The starting design is a nanobody set against a T9SS type A sorting domain-containing protein from Candidatus Poseidoniales. All structures and outcomes here are computed, so they are predictions of binding rather than measurements.

Target: MQNTNYLNILENEDHTPSEYSLLPAYPNPFNGLVNIPFAVPYQTNSKIIIFNVIGQKVNEISIEHFGTGKHTINWNGENELGHDVGSGIYFAQLDIEGARDFQKLVYLK

Starting nanobody: QVQLQESGGGLVQAGGSLTLSCAVSGLTFSNSFIGWFRQAPGKEREFVAAIDLRDGGTYYTDSVKGRFTISRDNAKNTVFLQMNSLKPEDTAVYYCAAIPLFSRGERPPGGLYVYWGQGTQVTVSS

This is the structural model for those sequences.
């Protein structure tokens, strides 16, 4: 006897992403730490690159170890050498084969 | 085929004004971040001003605050840079550039500012 009522329970709240995306960063503006949420449809080589407003890379964060789902990383306003990059406008770019997505970050120390 | 075309450059005396235009085609204009950059001979390109066309936010480098104003006309897919109180140190080739903030399912060529115009010369004489 198959449990057909089980299907109503299994119509699940699993919000499996269908594509890679960046979600709105928070807090934004930020003064110390910004959270950068993102969606992963499947695990692959991927990273989030932080750019300043003139297009120079200031940091990057590998996200290749995240599996399917929604996740969050953070950034503390520092470059790859651990030095504060200063107040200003920055962009988080999701960098993966076949897709790009961006979020503007407003850093107000 | 994205195109950015600058216009409005020229020769002006110190204290004068110019308005630069950046006409944008081939992008979703309202989902773009448009920047103005300038480069004097023998110098590195520097940021001047930008507008986020999604929310209307504007940004300026310190040396142009209060003198330059960035604006847009959505019907013409055009961004403007109103330059007042011009100084000889404002002399440069001015470029507009775009970050396409809507890029899902597409892999644009490198970097943050993917698309650039050809530039327009601004010369400020003393």
């Amino acid at each position: 006897m198959q449990n057909t009522n089980y299907l109503n329970i299994l119509e699940n709240e699993d919000h499996t992403p269908s594509e890679y995306s960046l979600l709105p960063a928070y807090p934004n503006p930020f003064n110390g730490l910004v959270n950068i949420p993102f969606a992963v449809p499947y695990q692959t080589n991927s990273k989030i690159i932080i750019f300043n407003v003139i297009g120079q890379k200031v940091n990057e964060i590998s996200i290749e170890h995240f599996g399917t789902g929604k996740h969050t990383i953070n950034w503390n306003g520092e470059n790859e050498l651990g030095h504060d990059v200063g107040s200003g406008i920055y962009f988080a770019q999701l960098d993966i084969e076949g897709a790009r997505d961006f979020q503007k970050l407003v850093y107000l120390k | 085929q994205v195109q950015l075309q600058e216009s409005g450059g020229g020769l002006v005396q110190a204290g004068g004004s110019l308005t630069l235009s950046c006409a944008v085609s081939g992008l979703t204009f309202s989902n773009s971040f448009i920047g103005w950059f300038r480069q004097a001979p023998g110098k590195e390109r520097e940021f001047v001003a930008a507008i986020d066309l999604r929310d209307g936010g504007t940004y300026y480098t310190d040396s142009v605050k209060g003198r330059f104003t960035i604006s847009r006309d959505n019907a013409k897919n055009t961004v403007f840079l109103q330059m007042n109180s011009l100084k000889p140190e404002d002399t440069a080739v001015y470029y507009c550039a775009a970050i396409p903030l809507f890029s899902r399912g597409e892999r644009p060529p490198g970097g943050l500012y993917v698309y650039w115009g050809q530039g327009t010369q601004v010369t400020v004489s003393s």

Numbering is sequential along each chain, and residues belong to the nanobody unless marked as the target's. Phe33, Phe37 and Phe47, with Ile99, Leu101 and Leu112 of CDR3, cover a hydrophobic patch that includes the target's Phe51, Val53, Ile54, Phe91 and Phe102. Asp52 and Asp55 of CDR2 form salt bridges with the target's Lys104, while the middle of CDR3 lies along the target's Gly98 to Asp101.

The first variant is L101I+G105F+L112D, all in CDR3. Leu101 rests on the target's Phe102, Gly105 grazes the target's Gly98, and Leu112 nestles among the target's Phe51, Gly55, Phe91 and Phe102. Predicted affinity is far lower, and no reliable binding arrangement emerges. Burying a carboxylate among aromatic rings is a plausible cause, though the other changes may contribute.

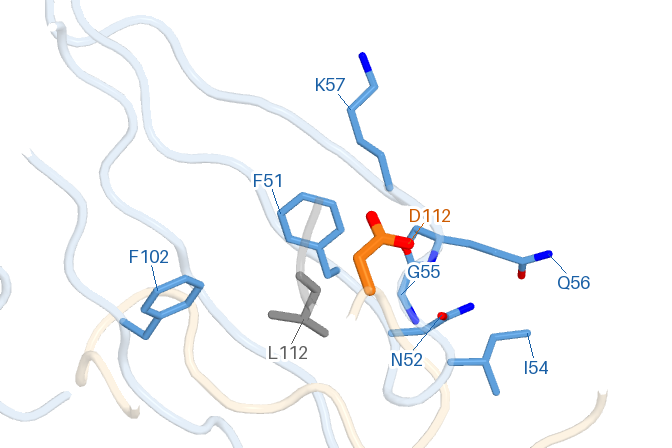
L112D laid onto the earlier pose near the target's Phe51 and Phe102, with the old side chain gray, the new one orange and target residues blue. In every panel, a dashed line is a polar contact in that particular model; only those that persist from model to model count as bonds in the text.

R104V+G105Y+P108V also changes CDR3. Arg104 pairs with the target's Asp101, Gly105 skims the target's Gly98, and Pro108 leans on the target's Arg100. This is a predicted gain and becomes the working design. The salt bridge goes, but Val104, Val108 and Pro109 make backbone hydrogen bonds with the target's Arg100, and Ser103 makes one with the target's Asp101. Valine favors extended backbones, which may help the loop lie along this strand.

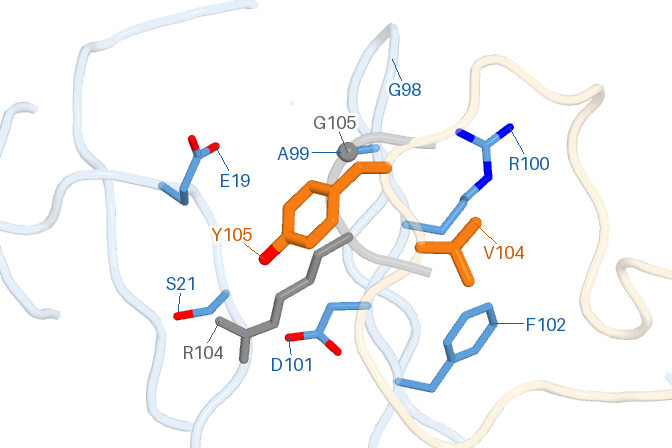
R104V and G105Y beside the target's Glu19 and Gly98 to Phe102.

R107Y replaces a CDR3 arginine that now only brushes the target's Glu97. The variant ranks about the same and is not kept. Tyrosine makes only glancing contact with the target's Gly98 and Arg100, suggesting that this side chain matters little here.

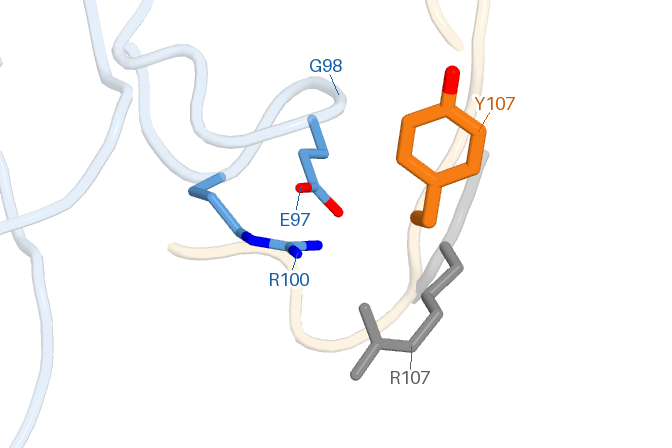
R107Y near the target's Glu97, Gly98 and Arg100.

In S103E+L112F, Ser103 starts out hydrogen-bonded to the target's Asp101, and Leu112 sits in its aromatic pocket. The variant is much less likely to bind, by the model. Glu103 finds no stable partner, perhaps repelled by that aspartate. Phe112 keeps leucine's neighbors, but the nanobody shifts and Phe47 leaves the target's Val53 and Ile54.

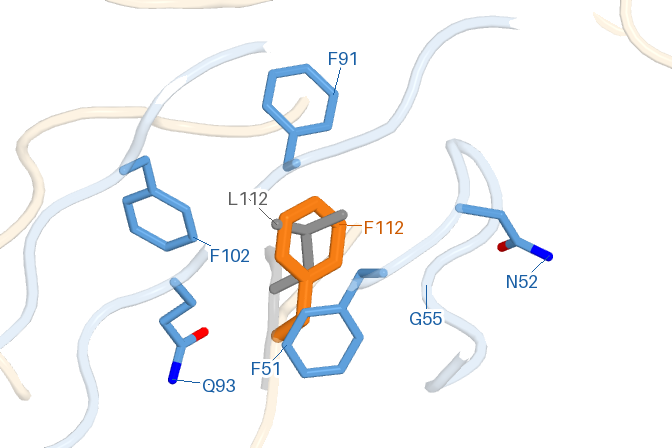
L112F among the target's Phe51, Gly55, Phe91 and Phe102.

D55S+E106Y changes an aspartate paired with the target's Lys104 and a CDR3 glutamate that grazes the target's Gly98 and Ala99. It ranks lower. Ser55 hardly reaches the lysine, and Tyr106 stays peripheral. Losing the salt bridge is the likelier cost, although Ser103's backbone bond to the target's Asp101 also disappears.

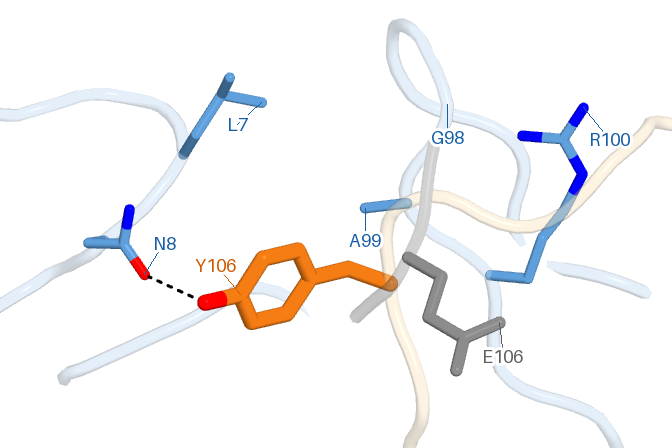
E106Y near the target's Gly98, Ala99 and Arg100.

Next is F33L+F102H+L112W. Phe33 of CDR1 covers the target's Val53 and Phe91, the nanobody's Phe102 lightly touches the target's Arg100 to Phe102, and Leu112 fills its pocket. The predicted loss is large. The pose moves, Leu33 gives up the target's Val53, His102 has no lasting contact, and Trp112 misses the target's Phe102. Tryptophan may be too bulky, but the blame cannot be divided.

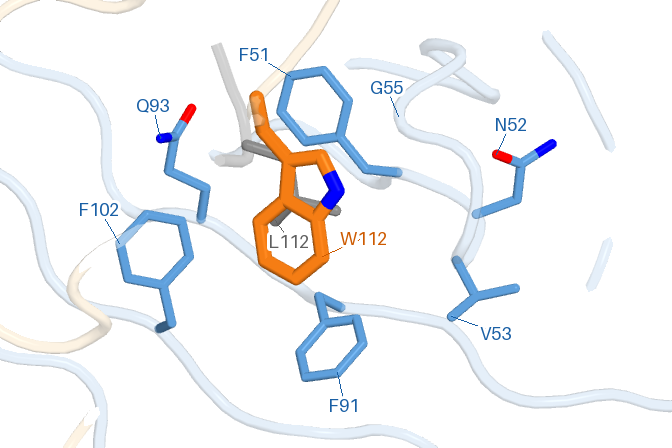
L112W by the target's Phe51, Gly55, Phe91 and Phe102.

D55N+G111P alters the same partner of the target's Lys104, along with a CDR3 glycine that makes a backbone hydrogen bond to the target's Gln93. Predicted affinity is much lower. Neutral Asn55 scarcely touches the lysine, and Pro111 loses the bond to the glutamine. Proline has no amide hydrogen and restricts the backbone, so it could add to the cost of the missing charge.

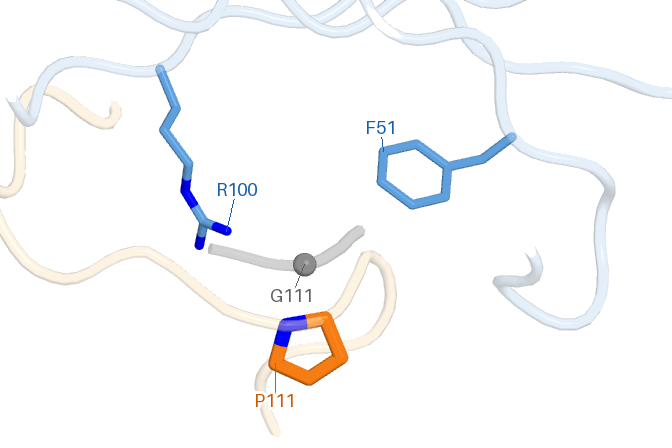
G111P near the target's Phe51 and Arg100.

With E106H+P109S, the residues replaced are Glu106, at the fringe of the target's Gly98 and Ala99, and Pro109, backbone-bonded to the target's Arg100. The pair is predicted to be advantageous and joins the working design. His106 bonds backbone to backbone with the target's Gly98, and Tyr105 settles against the target's Glu19, although positions 108 and 109 lose their bonds to the target's Arg100. The loop may fit better near its tip, but neither change is tested alone.

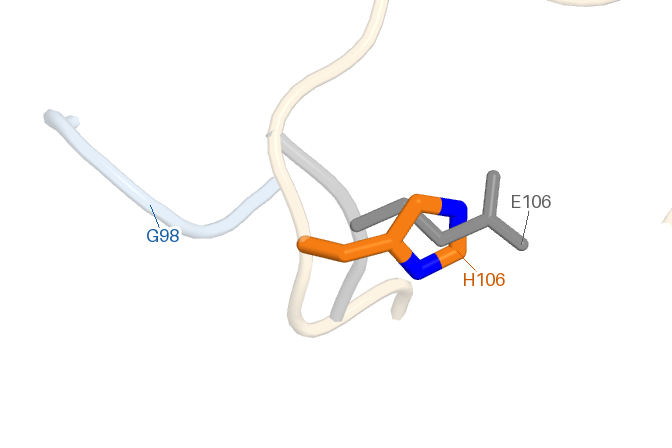
E106H beside the target's Gly98.

D52K+L112I involves the other aspartate paired with the target's Lys104, plus the pocket leucine. It ranks far lower, with no dependable pose. Lys52 would put like charges together, and isoleucine's branch near the backbone may suit the pocket poorly.

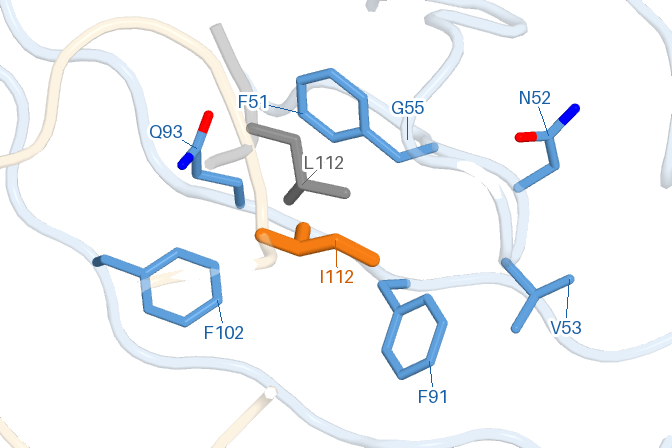
L112I among the target's Phe51, Gly55, Phe91 and Phe102.

S103F changes only the serine that touches and hydrogen-bonds to the target's Asp101. The model finds this variant more likely to bind, and it becomes the working design. Phe103 keeps the backbone bond while packing against the target's Tyr20, Ala99 and Asp101, and Val108 regains its bond to the target's Arg100. The ring apparently covers surface that serine cannot reach, outweighing the lost hydroxyl.

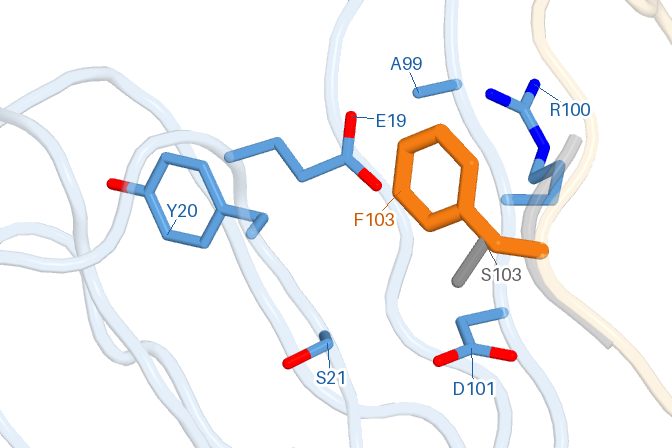
S103F against the target's Tyr20, Ala99 and Asp101.

Y113A trims a CDR3 tyrosine that hydrogen-bonds to the backbone of the target's Val53. The change is predicted to be severely damaging. Alanine makes no steady contact, Phe47 comes off the target's Val53 and Ile54, and Ile99 leaves the target's Phe102. The tyrosine seems to hold the surrounding hydrophobic contacts in register.

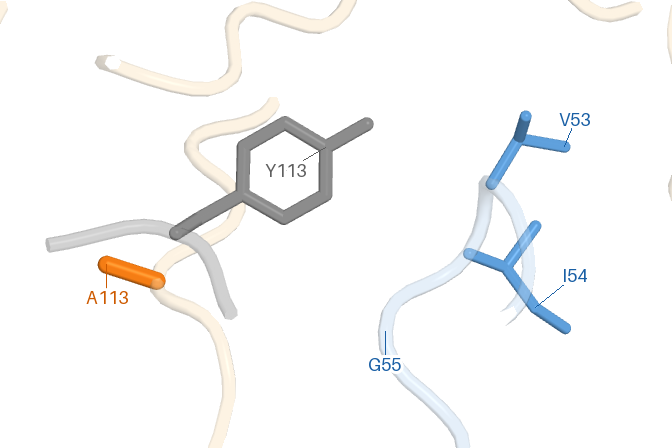
Y113A near the target's Val53, Ile54 and Gly55.

D52Q+Y59D concerns CDR2, where Asp52 pairs with the target's Lys104 and Tyr59 hydrogen-bonds to that lysine while resting on the target's Ile89. Predicted affinity drops sharply. Neither replacement holds on to the target. An aspartate at 59 is probably too short to stand in for the lost charge, and it cannot supply the ring's packing.

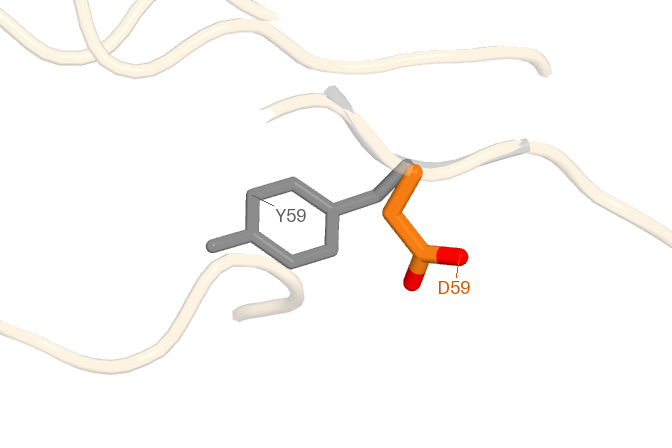
Y59D with the old binder laid onto the new pose, where no target residue is close enough to be drawn.

In L101M+V104D, the outgoing leucine now lies on the target's Phe91, and the valine both packs against and backbone-bonds to the target's Arg100. The variant ranks much lower. Met101 keeps its contact and Asp104 its backbone bond, but no salt bridge to the arginine appears. Phe103 and His106 lose their backbone bonds, perhaps because aspartate suits an extended strand less well than valine does.

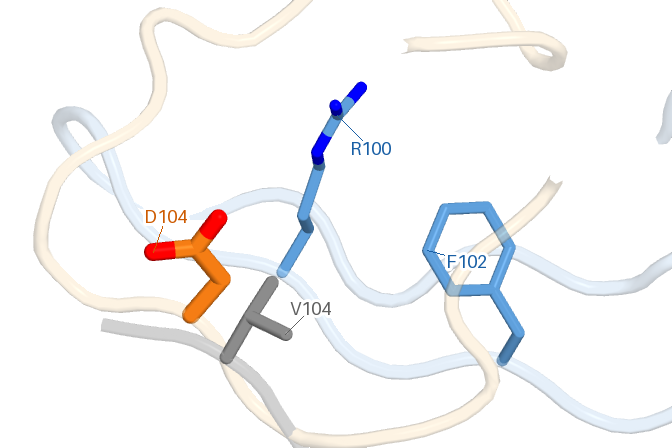
V104D beside the target's Arg100 and Phe102.

F102P replaces the nanobody's Phe102, which only skims the target's Arg100 to Phe102. The result is a large predicted loss. Proline has no stable contact, Leu101 leaves the target's Phe91, and Phe103 leaves the target's Tyr20 and Ala99. This position probably helps shape CDR3 for its neighbors.

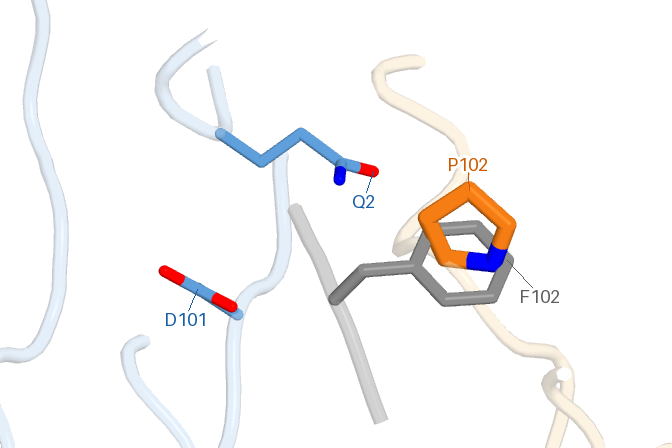
F102P near the target's Gln2 and Asp101.

F33I+F103S+Y113E exchanges the rings at the target's Val53 and Phe91, at the target's Tyr20 and Ala99, and at the backbone of the target's Val53, respectively. Binding is far less likely, by the model, and no convincing pose is found. Earlier designs dock with Ser103, so suspicion falls more on the other changes, particularly the loss of Tyr113.

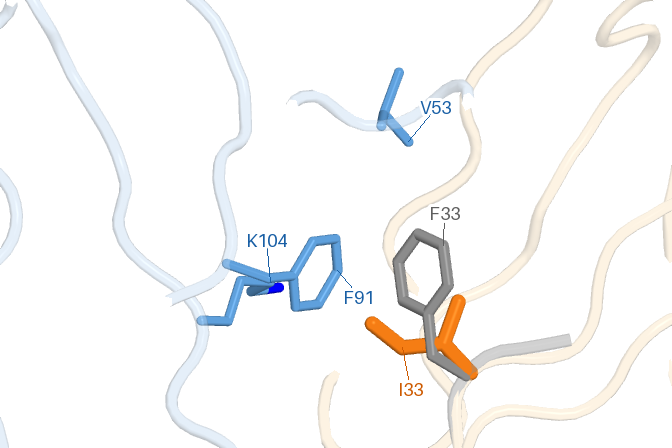
F33I laid onto the earlier pose near the target's Val53, Phe91 and Lys104.

L112F now appears alone, replacing the leucine among the target's Phe51, Gly55, Phe91 and Phe102. Predicted affinity is far lower. Phenylalanine keeps those neighbors and adds a backbone bond to the target's Gln93, but Phe33 and Phe47 lose the target's Val53, and Phe47 also loses the target's Ile54. The larger ring may prop the surfaces apart, and it could account for the S103E+L112F result by itself.

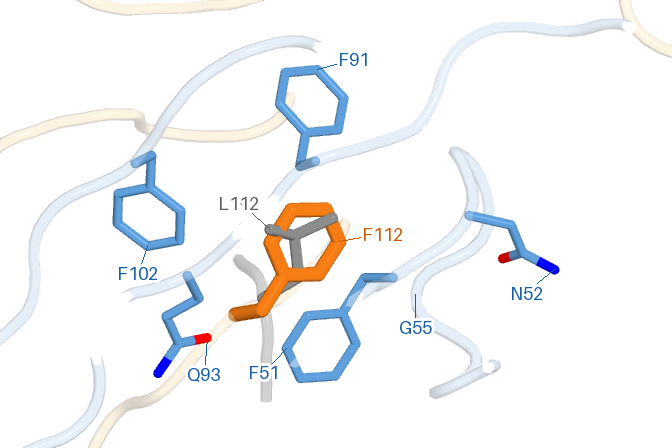
L112F by the target's Phe51, Phe91, Gln93 and Phe102.

F33W+I99L changes Phe33, on the target's Val53 and Phe91, and Ile99, on the target's Phe91 and Phe102. The pair is predicted to be highly damaging. Trp33 reaches the target's Ile89 too, but the pose shifts, Leu99 misses the target's Phe102, and Tyr59 loses its bond to the target's Lys104. This core seems to need the right shapes as well as hydrophobicity.

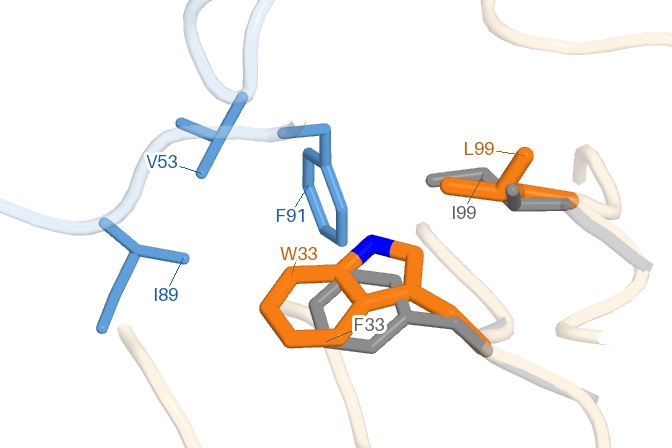
F33W and I99L near the target's Val53, Ile89 and Phe91, with the old binder laid onto the new pose.

The best design overall carries S103F+R104V+G105Y+E106H+P108V+P109S. It ranks far higher than the start, and its interface is predicted with confidence.

Final nanobody: QVQLQESGGGLVQAGGSLTLSCAVSGLTFSNSFIGWFRQAPGKEREFVAAIDLRDGGTYYTDSVKGRFTISRDNAKNTVFLQMNSLKPEDTAVYYCAAIPLFFVYHRVSGGLYVYWGQGTQVTVSS

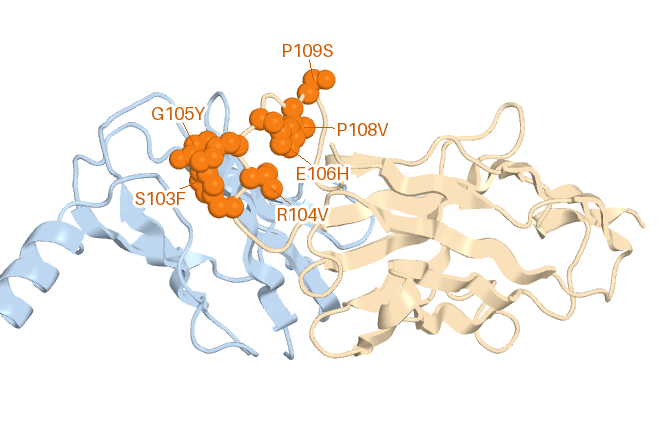
The final complex, with the target pale blue, the binder pale orange and side chains that differ from the start as orange spheres.

The predictions favor keeping the hydrophobic core as it is: leucine at 112 in the target's aromatic pocket, tyrosine at 113 bonding to the target's Val53, and Phe33, Phe47 and Ile99 around them. They also favor aspartates at 52 and 55 and tyrosine at 59 around the target's Lys104. The evidence for Leu112 and Tyr113 is direct, whereas the rest comes from combined changes or contacts alone.

The predicted gains lie in the middle of CDR3, where this target appears to want an aromatic ring at 103 against its Tyr20 and Ala99, and a loop that makes backbone bonds along its Gly98 to Asp101, here with valine at 104 and histidine at 106. Avoid extra bulk at 112, truncating 113 and proline at 102. Proline at 111, new acids at 103, 104 or 112, and loss of the CDR2 aspartates are also suspect, though each is seen only alongside other changes.